Designing a nanobody against a MarR-family regulator

The chemical problem at this site was one of mixed character. On a largely helical surface, a proline, phenylalanines and a valine lay among lysines, acidic residues and an arginine. A binder had to cover nonpolar side chains while satisfying, or leaving to water, the charged groups beside them.

The target was a DNA-binding transcriptional regulator of the MarR family from Bacillales, possibly a single domain of it: MNKWNQSYGFLLGKVLQQMEEKFADGLVPFQINARQYGVLLYIEENPYCSQKDISDNLQIDRTTMVSHIDHLEKLEFVERTKNPTDRRSYSLLIIEKGKEVLTSRWDNLTEVEAEVLSPLDAQERQSLKDFLIKVWKTL

The starting binder was a nanobody of 117 residues: QVQLQESGGGLVQAGGSLRLSCKASGITFDKYAMTWYRQAPGKERELVALIFDKDFINTVDSVKGRFTISRDNVQNTVYLEMNNLKPEDTAVYYCNAMGLKTSKKYWGQGTQVTVSS

The two are predicted to dock like this:
Amino acid sequence: MNKWNQSYGFLLGKVLQQMEEKFADGLVPFQINARQYGVLLYIEENPYCSQKDISDNLQIDRTTMVSHIDHLEKLEFVERTKNPTDRRSYSLLIIEKGKEVLTSRWDNLTEVEAEVLSPLDAQERQSLKDFLIKVWKTL
Amino acid sequence: QVQLQESGGGLVQAGGSLRLSCKASGITFDKYAMTWYRQAPGKERELVALIFDKDFINTVDSVKGRFTISRDNVQNTVYLEMNNLKPEDTAVYYCNAMGLKTSKKYWGQGTQVTVSS
């Protein structure tokens, strides 16, 4: 398909799909999906954040976010407490089991990305990352 | 060669107990998360339990409180102690090893568990 090879969006989409599929497979034993992994990562980087903060930054609707947090709390990956200055929201923390999952699967993500990008040498992979960061910073 | 060999399956009456074992060879056992899956006839393979170490165990709700996963890093063996077995636990049980920091995965050949009413 000549038009597929001419579109940056189609090419990036196909590469991303391969990365997402391989990454999600490694999450199955932990009973989470890639979206929930992203929620965990946000909470680790933003201790005491609210569910609203996560919903706004990751663009996940509030009903779905409540479901994600309930699931992560049941798995003992996060803990939820009431915010003493805003009784309408919960403060969220990642706890030890959640940190172990993040670390294990982050290292796996690096290997998944290396597999998908294996036709590129190390310099080409670094250049690709630099170009994507450059574009992302202007958005 | 990496090998995962399950044993301990069999026929048991409802309410009974079985202990499954899976012995691993050809891997650095403590660098792998060990997992039990099961597959009932006509159904998809499903997660049962995972163990990293004694402080990180993950067990699905349907077997929580009845099944206990454990591992022996000296004997390179993971166990599944199954108590209060029910007919719906009837399945082929598979051992799986997943790299803690890699995407390497290995599967055993499975052991049949049959629970009669």

Residues are numbered sequentially along each chain, without an antibody numbering scheme. Every structure and every verdict on binding here came from prediction, and none from measurement.

In the starting model, the binder's Leu47 and its CDR2 residues Leu50, Phe52 and Phe56 lay over the region around the target's Pro29 and Phe30. The framework's Asp61 formed a salt bridge with the target's Lys74, and CDR3 ran along the helix bearing the target's Ser104, Arg105 and Glu111. Each mutant was made from the current lead and compared with it, beginning with this design.

Mutant 1. Bearing the F52L mutation in CDR2, the binder was predicted to bind the target much more strongly. Phe52 had rested against the target's Phe30 and Ser104, and leucine kept only Phe30. Over in CDR3, the binder's Lys101 gained a backbone-to-backbone hydrogen bond with the target's Asn108. A slight reseating of the binder may have helped, though the contacts did not account for so large a gain. This mutant became the current lead.

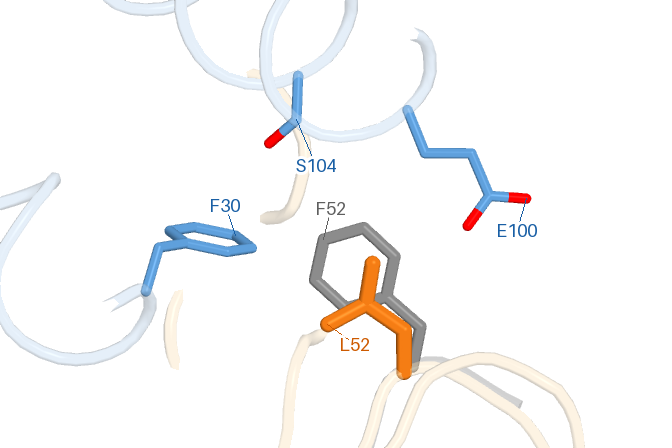
F52L beside the target's Phe30, Glu100 and Ser104, with the old side chain in gray, the new one in orange and target residues in blue. Here and below, any dashes link polar atoms that lie close in one sampled model; the discussion ignores those that don't recur across predictions.

Mutant 2. When the lead was edited by G99S in CDR3, it was expected to bind more strongly. Gly99 had made a backbone hydrogen bond to the target's Arg105, whereas serine had no lasting contact. Around it, the binder's Lys101, Ser103 and Lys105 gained hydrogen bonds to the target's Asn108, Arg105 and Asp25 backbone, respectively. The binder's Met98 lost the target's Phe30 and Arg105, and its Leu100 lost a backbone bond to Ser104. Serine allows fewer backbone shapes than glycine, so it probably acted by rearranging the loop. G99S was carried forward.

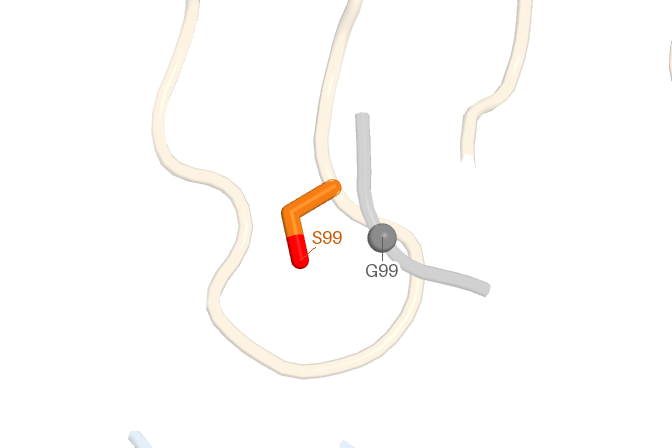
G99S, with no target residue near enough to be drawn.

Mutant 3. With F56A in CDR2, predicted binding deteriorated sharply against the current lead. The ring of Phe56 had touched the target's Phe30, Phe77, Lys97, Glu100 and Val101, and with alanine the binder could not be placed reliably. Even lysine and glutamate offer nonpolar stems to such a ring, and a methyl group presumably left that surface uncovered. Phe56 stayed.

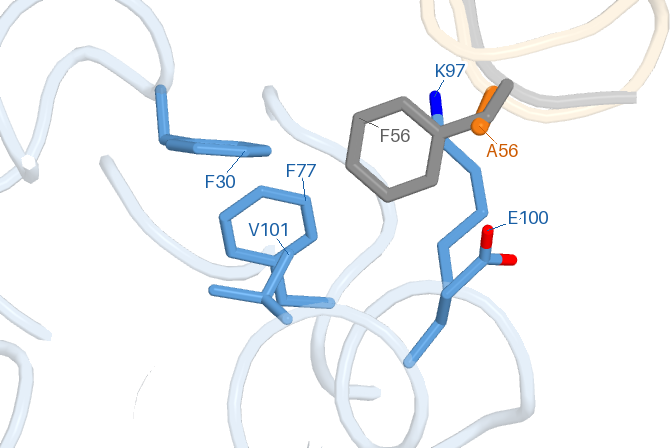
F56A laid onto the earlier design's pose, with the target's Phe30, Phe77, Lys97, Glu100 and Val101.

Mutant 4. Carrying L100F in CDR3, the binder was modelled as binding far less strongly. Both leucine and phenylalanine made a backbone hydrogen bond to the target's Arg105, and the binder's Leu52 gained contact with the target's Glu100. Nothing in these contacts explained the drop, and the mutation was set aside.

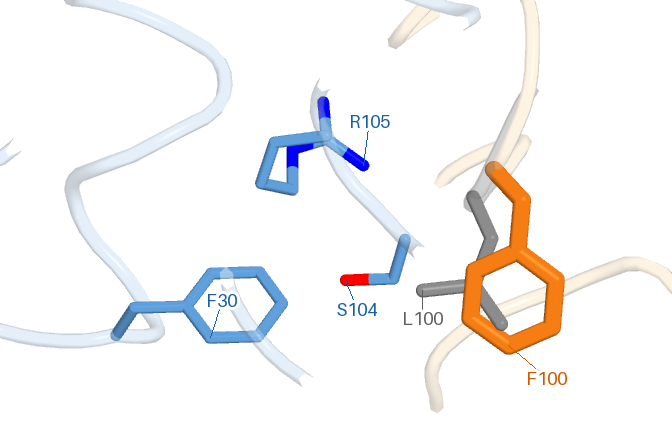
L100F near the target's Phe30, Ser104 and Arg105.

Mutant 5. Once F56I was introduced, the binder was expected to hold the target much more weakly. The ring's broad contact gave way to just a backbone hydrogen bond with the target's Lys97, and the binder's Asn58 lost its own bond to that lysine. The binder's Asp53 no longer sat near the like charge of the target's Glu100, but this was evidently no compensation. Hydrophobicity alone seemed insufficient, as branched isoleucine lacks the reach and flat face of a ring. The lead was unchanged.

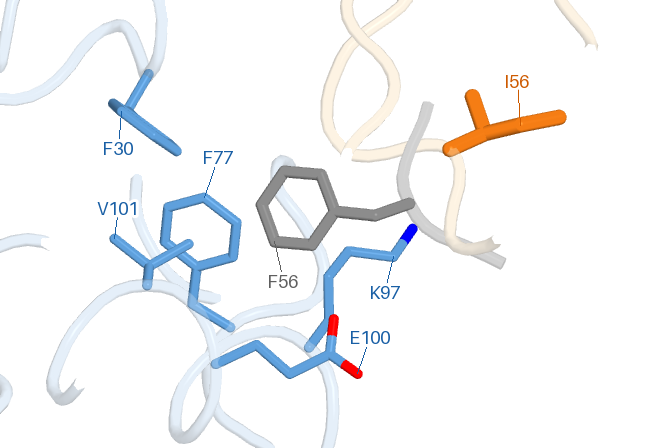
F56I among the target's Phe30, Phe77, Lys97, Glu100 and Val101.

Mutant 6. For L50F in CDR2, computed binding fell below that of the current lead. Phenylalanine lay against the target's Pro29 and Phe30 just as leucine had, while the binder's Leu52 picked up the target's Glu100. The extra bulk found no new partner and may have fitted less well, though the contacts showed no clear cause. Leu50 was kept.

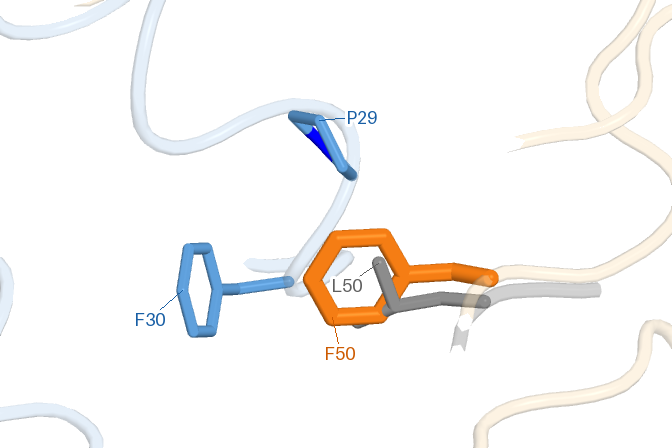
L50F against the target's Pro29 and Phe30.

Mutant 7. Bearing L52W, the binder was predicted to bind with about the same strength. Tryptophan kept leucine's contact with the target's Phe30 and extended to Glu100 and Ser104. So a large ring could fit here, but covering those polar neighbours apparently added little. Leucine remained.

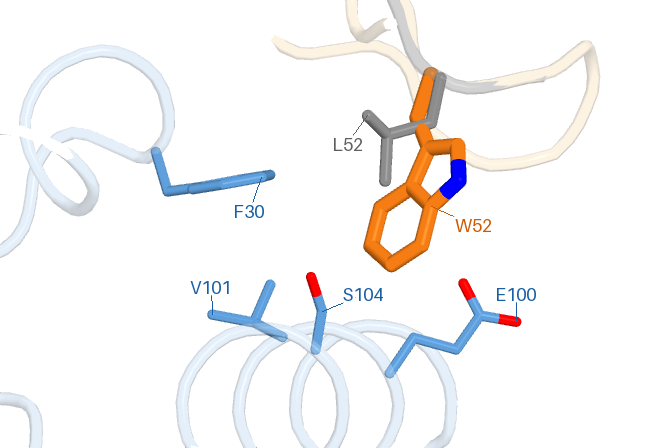
L52W with the target's Phe30, Glu100, Val101 and Ser104.

Mutant 8. Edited by D55K in CDR2, the binder was expected to bind about as strongly as before. Aspartate and lysine alike only grazed the target's Lys97, and the binder's Leu52 gained contact with the target's Glu100. Reversing a charge near a lysine might have mattered, but this side chain probably faced mostly water. The mutation was not adopted.

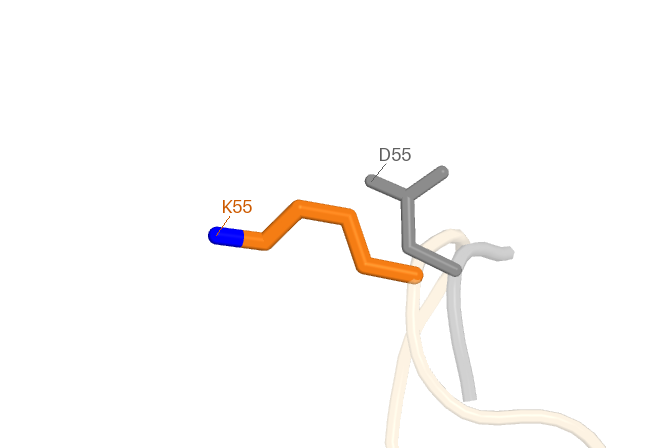
D55K, with no target residue close enough to appear.

Mutant 9. With L52Y, predicted binding deteriorated greatly. Leucine had sat against the target's Phe30, and the tyrosine mutant gave no dependable pose. Size alone could not be the reason, since tryptophan had been tolerated. The hydroxyl may have lacked a partner, but phenylalanine had also fared poorly without one, so the cause remained uncertain. The lead stood.

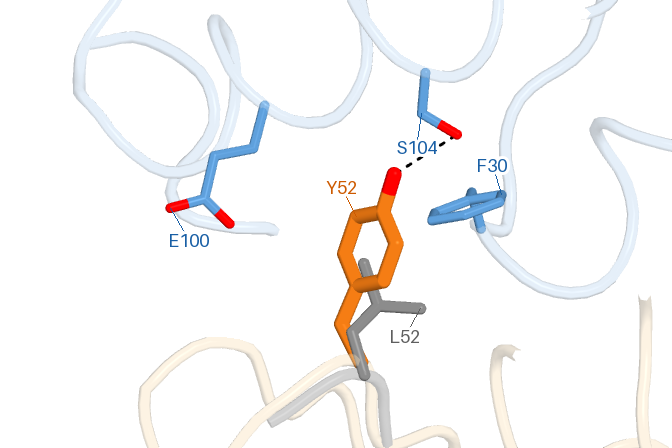
L52Y near the target's Phe30, Glu100 and Ser104.

Mutant 10. Carrying S103L in CDR3, the binder was computed to bind far less strongly. Ser103 had hydrogen-bonded to the target's Arg105 and Asn108, and with leucine no trustworthy complex emerged. Leucine has no hydroxyl to make those bonds, and probably put nonpolar bulk into a polar spot. Serine was retained.

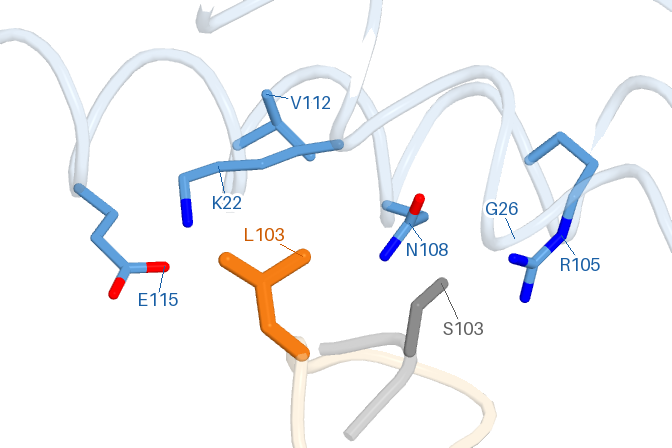
S103L among the target's Lys22, Gly26, Arg105, Asn108, Val112 and Glu115.

Mutant 11. When S103R was made instead, the binder was expected to bind much more weakly. Serine's bonds to the target's Arg105 and Asn108 again gave way to an unresolved pose. Arginine can donate hydrogen bonds, but it is long and would bring a positive charge near the target's Arg105. Polarity alone seemed not to be enough, and the lead was kept.

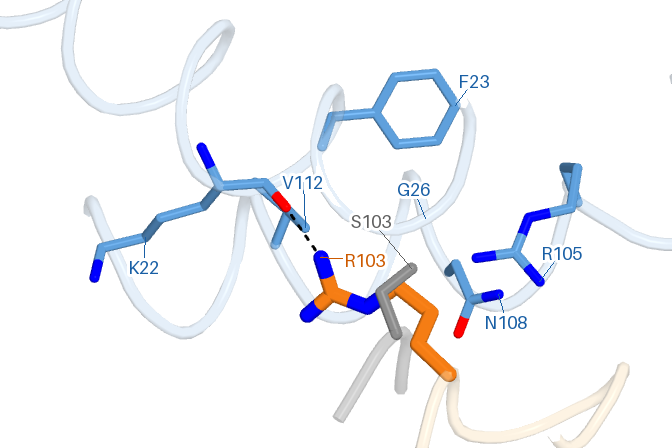
S103R among the target's Lys22, Phe23, Gly26, Arg105, Asn108 and Val112.

Mutant 12. With I57L in CDR2 and S103D in CDR3 together, modelled binding declined. The binder's position 57 kept its backbone hydrogen bond to the target's Lys97. Asp103 lost serine's bonds and sat near the like charge of the target's Glu115. The binder's Leu100, Lys101 and Lys105 lost their links to the target's Arg105, Asn108 and Asp25, respectively, although its Met98 and Ser99 gained Arg105 and its Leu52 gained Glu100. Aspartate was the likelier cause, but neither mutation was tested alone, and neither was kept.

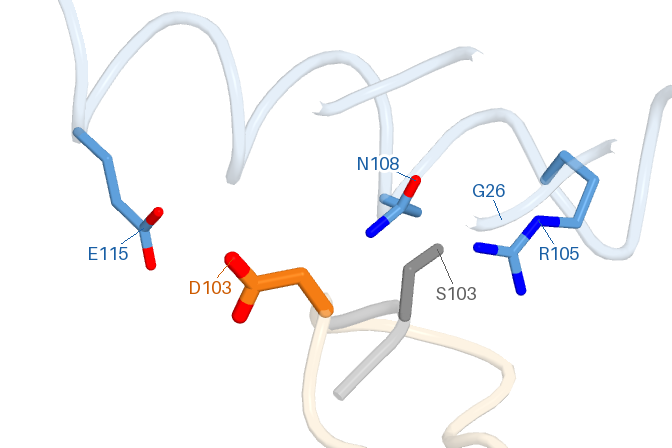
S103D with the target's Gly26, Arg105, Asn108 and Glu115.

Mutant 13. Bearing both L50I and L52R, the binder was predicted to bind far less strongly. Leu50 had covered the target's Pro29 and Phe30, with Leu52 also on Phe30, and the double mutant could not be positioned with any assurance. A charge against that ring, or branching closer to the backbone at position 50, could each have spoiled the fit. Both leucines stayed.

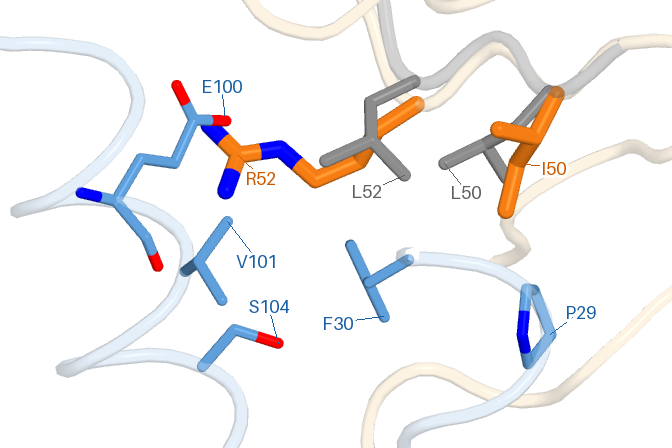
L50I and L52R laid onto the earlier design's pose, with the target's Pro29, Phe30, Glu100, Val101 and Ser104.

Mutant 14. Edited by D55G and N58L in CDR2, the binder was expected to bind more strongly. Gly55 gave up aspartate's glancing contact with the target's Lys97. Leu58 traded asparagine's hydrogen bond to that lysine for contact with the target's Phe30 and Phe77, and the binder's Asp53 no longer lay close to the target's Glu100. Wider nonpolar cover was a plausible reason, as was relief of that repulsion, but the credit could not be divided between the mutations. Both entered the current lead.

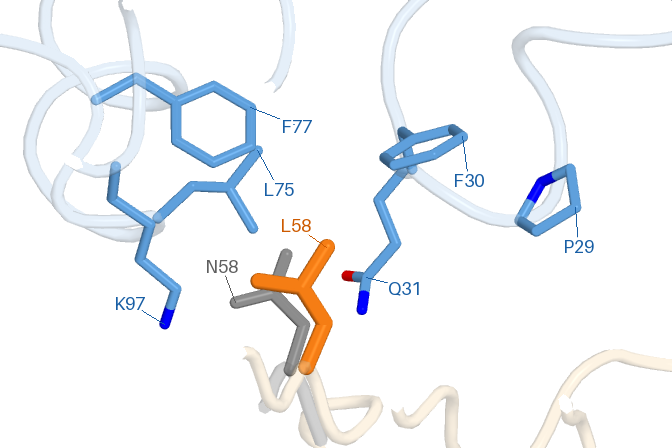
N58L with the target's Pro29, Phe30, Gln31, Leu75, Phe77 and Lys97.

Mutant 15. With L58K, computed binding deteriorated steeply against the new lead. Lysine left the target's Phe30 and Phe77, instead touching Leu75 and hydrogen-bonding to Gln31, while the binder's Leu47 lost the target's Pro29. The new bond apparently could not repay uncovering the aromatic rings and bringing a charge beside them. Leu58 was retained.

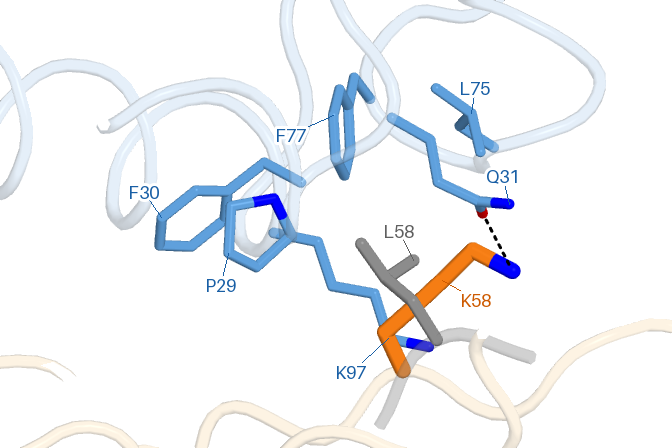
L58K with the target's Pro29, Phe30, Gln31, Leu75, Phe77 and Lys97.

Mutant 16. Carrying T59L in CDR2, the binder was predicted to bind with essentially unchanged strength. Threonine had only brushed the target's Gln31, whereas Leu59 made a backbone hydrogen bond to it, and the binder's Thr35 gained the target's Pro29. The leucine side chain itself found no partner, which may be why little changed. The mutation was not carried forward.

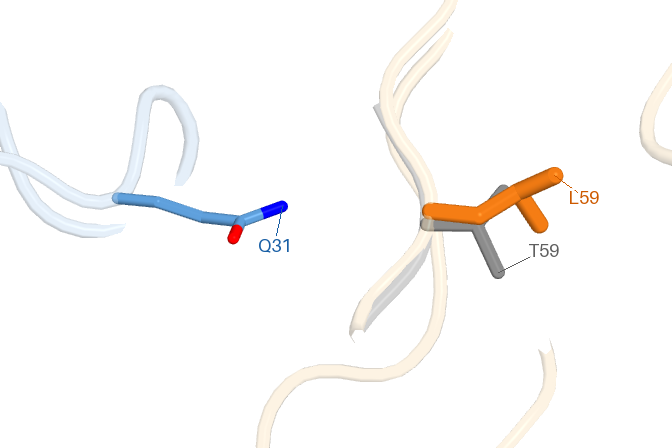
T59L beside the target's Gln31.

Mutant 17. When F56S was introduced, the binder was expected to bind less strongly. Serine replaced the ring's contacts with the target's Phe30, Lys97, Glu100 and Val101 by a hydrogen bond to Glu100, and the binder's Met98 shifted from the target's Gly26 to Phe30. The loss was milder than with alanine or isoleucine, perhaps cushioned by that bond or by Leu58, which the earlier lead had lacked. Phe56 stayed.

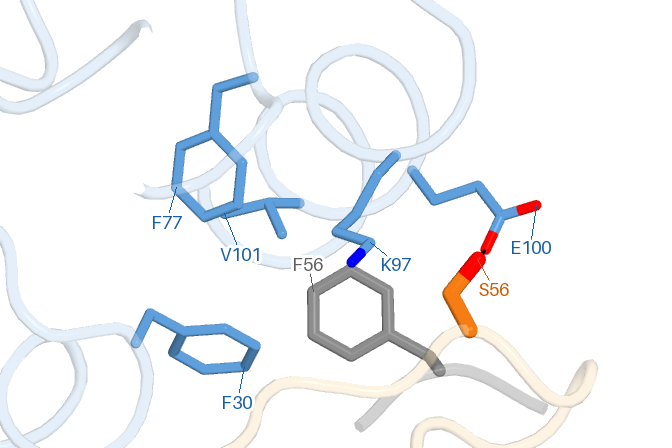
F56S among the target's Phe30, Phe77, Lys97, Glu100 and Val101.

The best design overall was therefore mutant 14, carrying F52L, G99S, D55G and N58L. It was predicted to bind far more strongly than the start, with moderate confidence in the modelled interface.

Its sequence was: QVQLQESGGGLVQAGGSLRLSCKASGITFDKYAMTWYRQAPGKERELVALILDKGFILTVDSVKGRFTISRDNVQNTVYLEMNNLKPEDTAVYYCNAMSLKTSKKYWGQGTQVTVSS

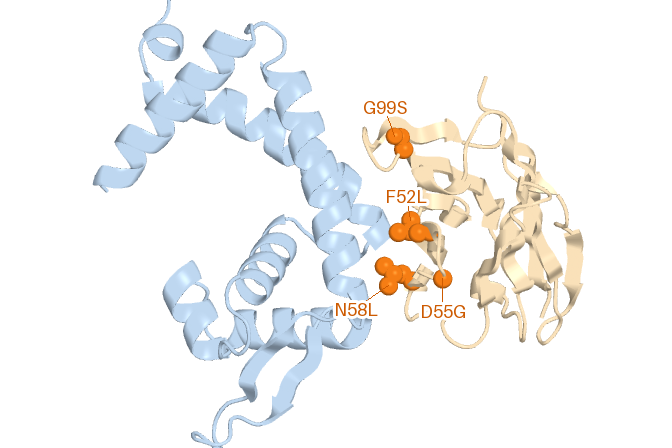
The whole final complex, with the target in pale blue, the binder in pale orange and the side chains that differ from the start as orange spheres.

What, then, did this target want? The predictions favored nonpolar cover over its Pro29, Phe30 and Phe77, supplied by the binder's leucines at 47, 50, 52 and 58 and its phenylalanine at 56, which beat every replacement tried. Tryptophan was also acceptable at 52. Along the target's helix at Arg105 and Asn108, they favored CDR3 backbone hydrogen bonds, with serine at 99, leucine at 100 and a small, neutral serine at 103. At the rim, the binder's Asp61 and Lys105 paired with the target's Lys74 and Asp25, though neither was varied, while the binder's positions 55 and 59 tolerated the changes tried. The predictions argued against losing the ring at 56, phenylalanine at 50, 52 or 100, tyrosine at 52, bulk or charge at 103, and charged side chains beside the target's aromatic patch.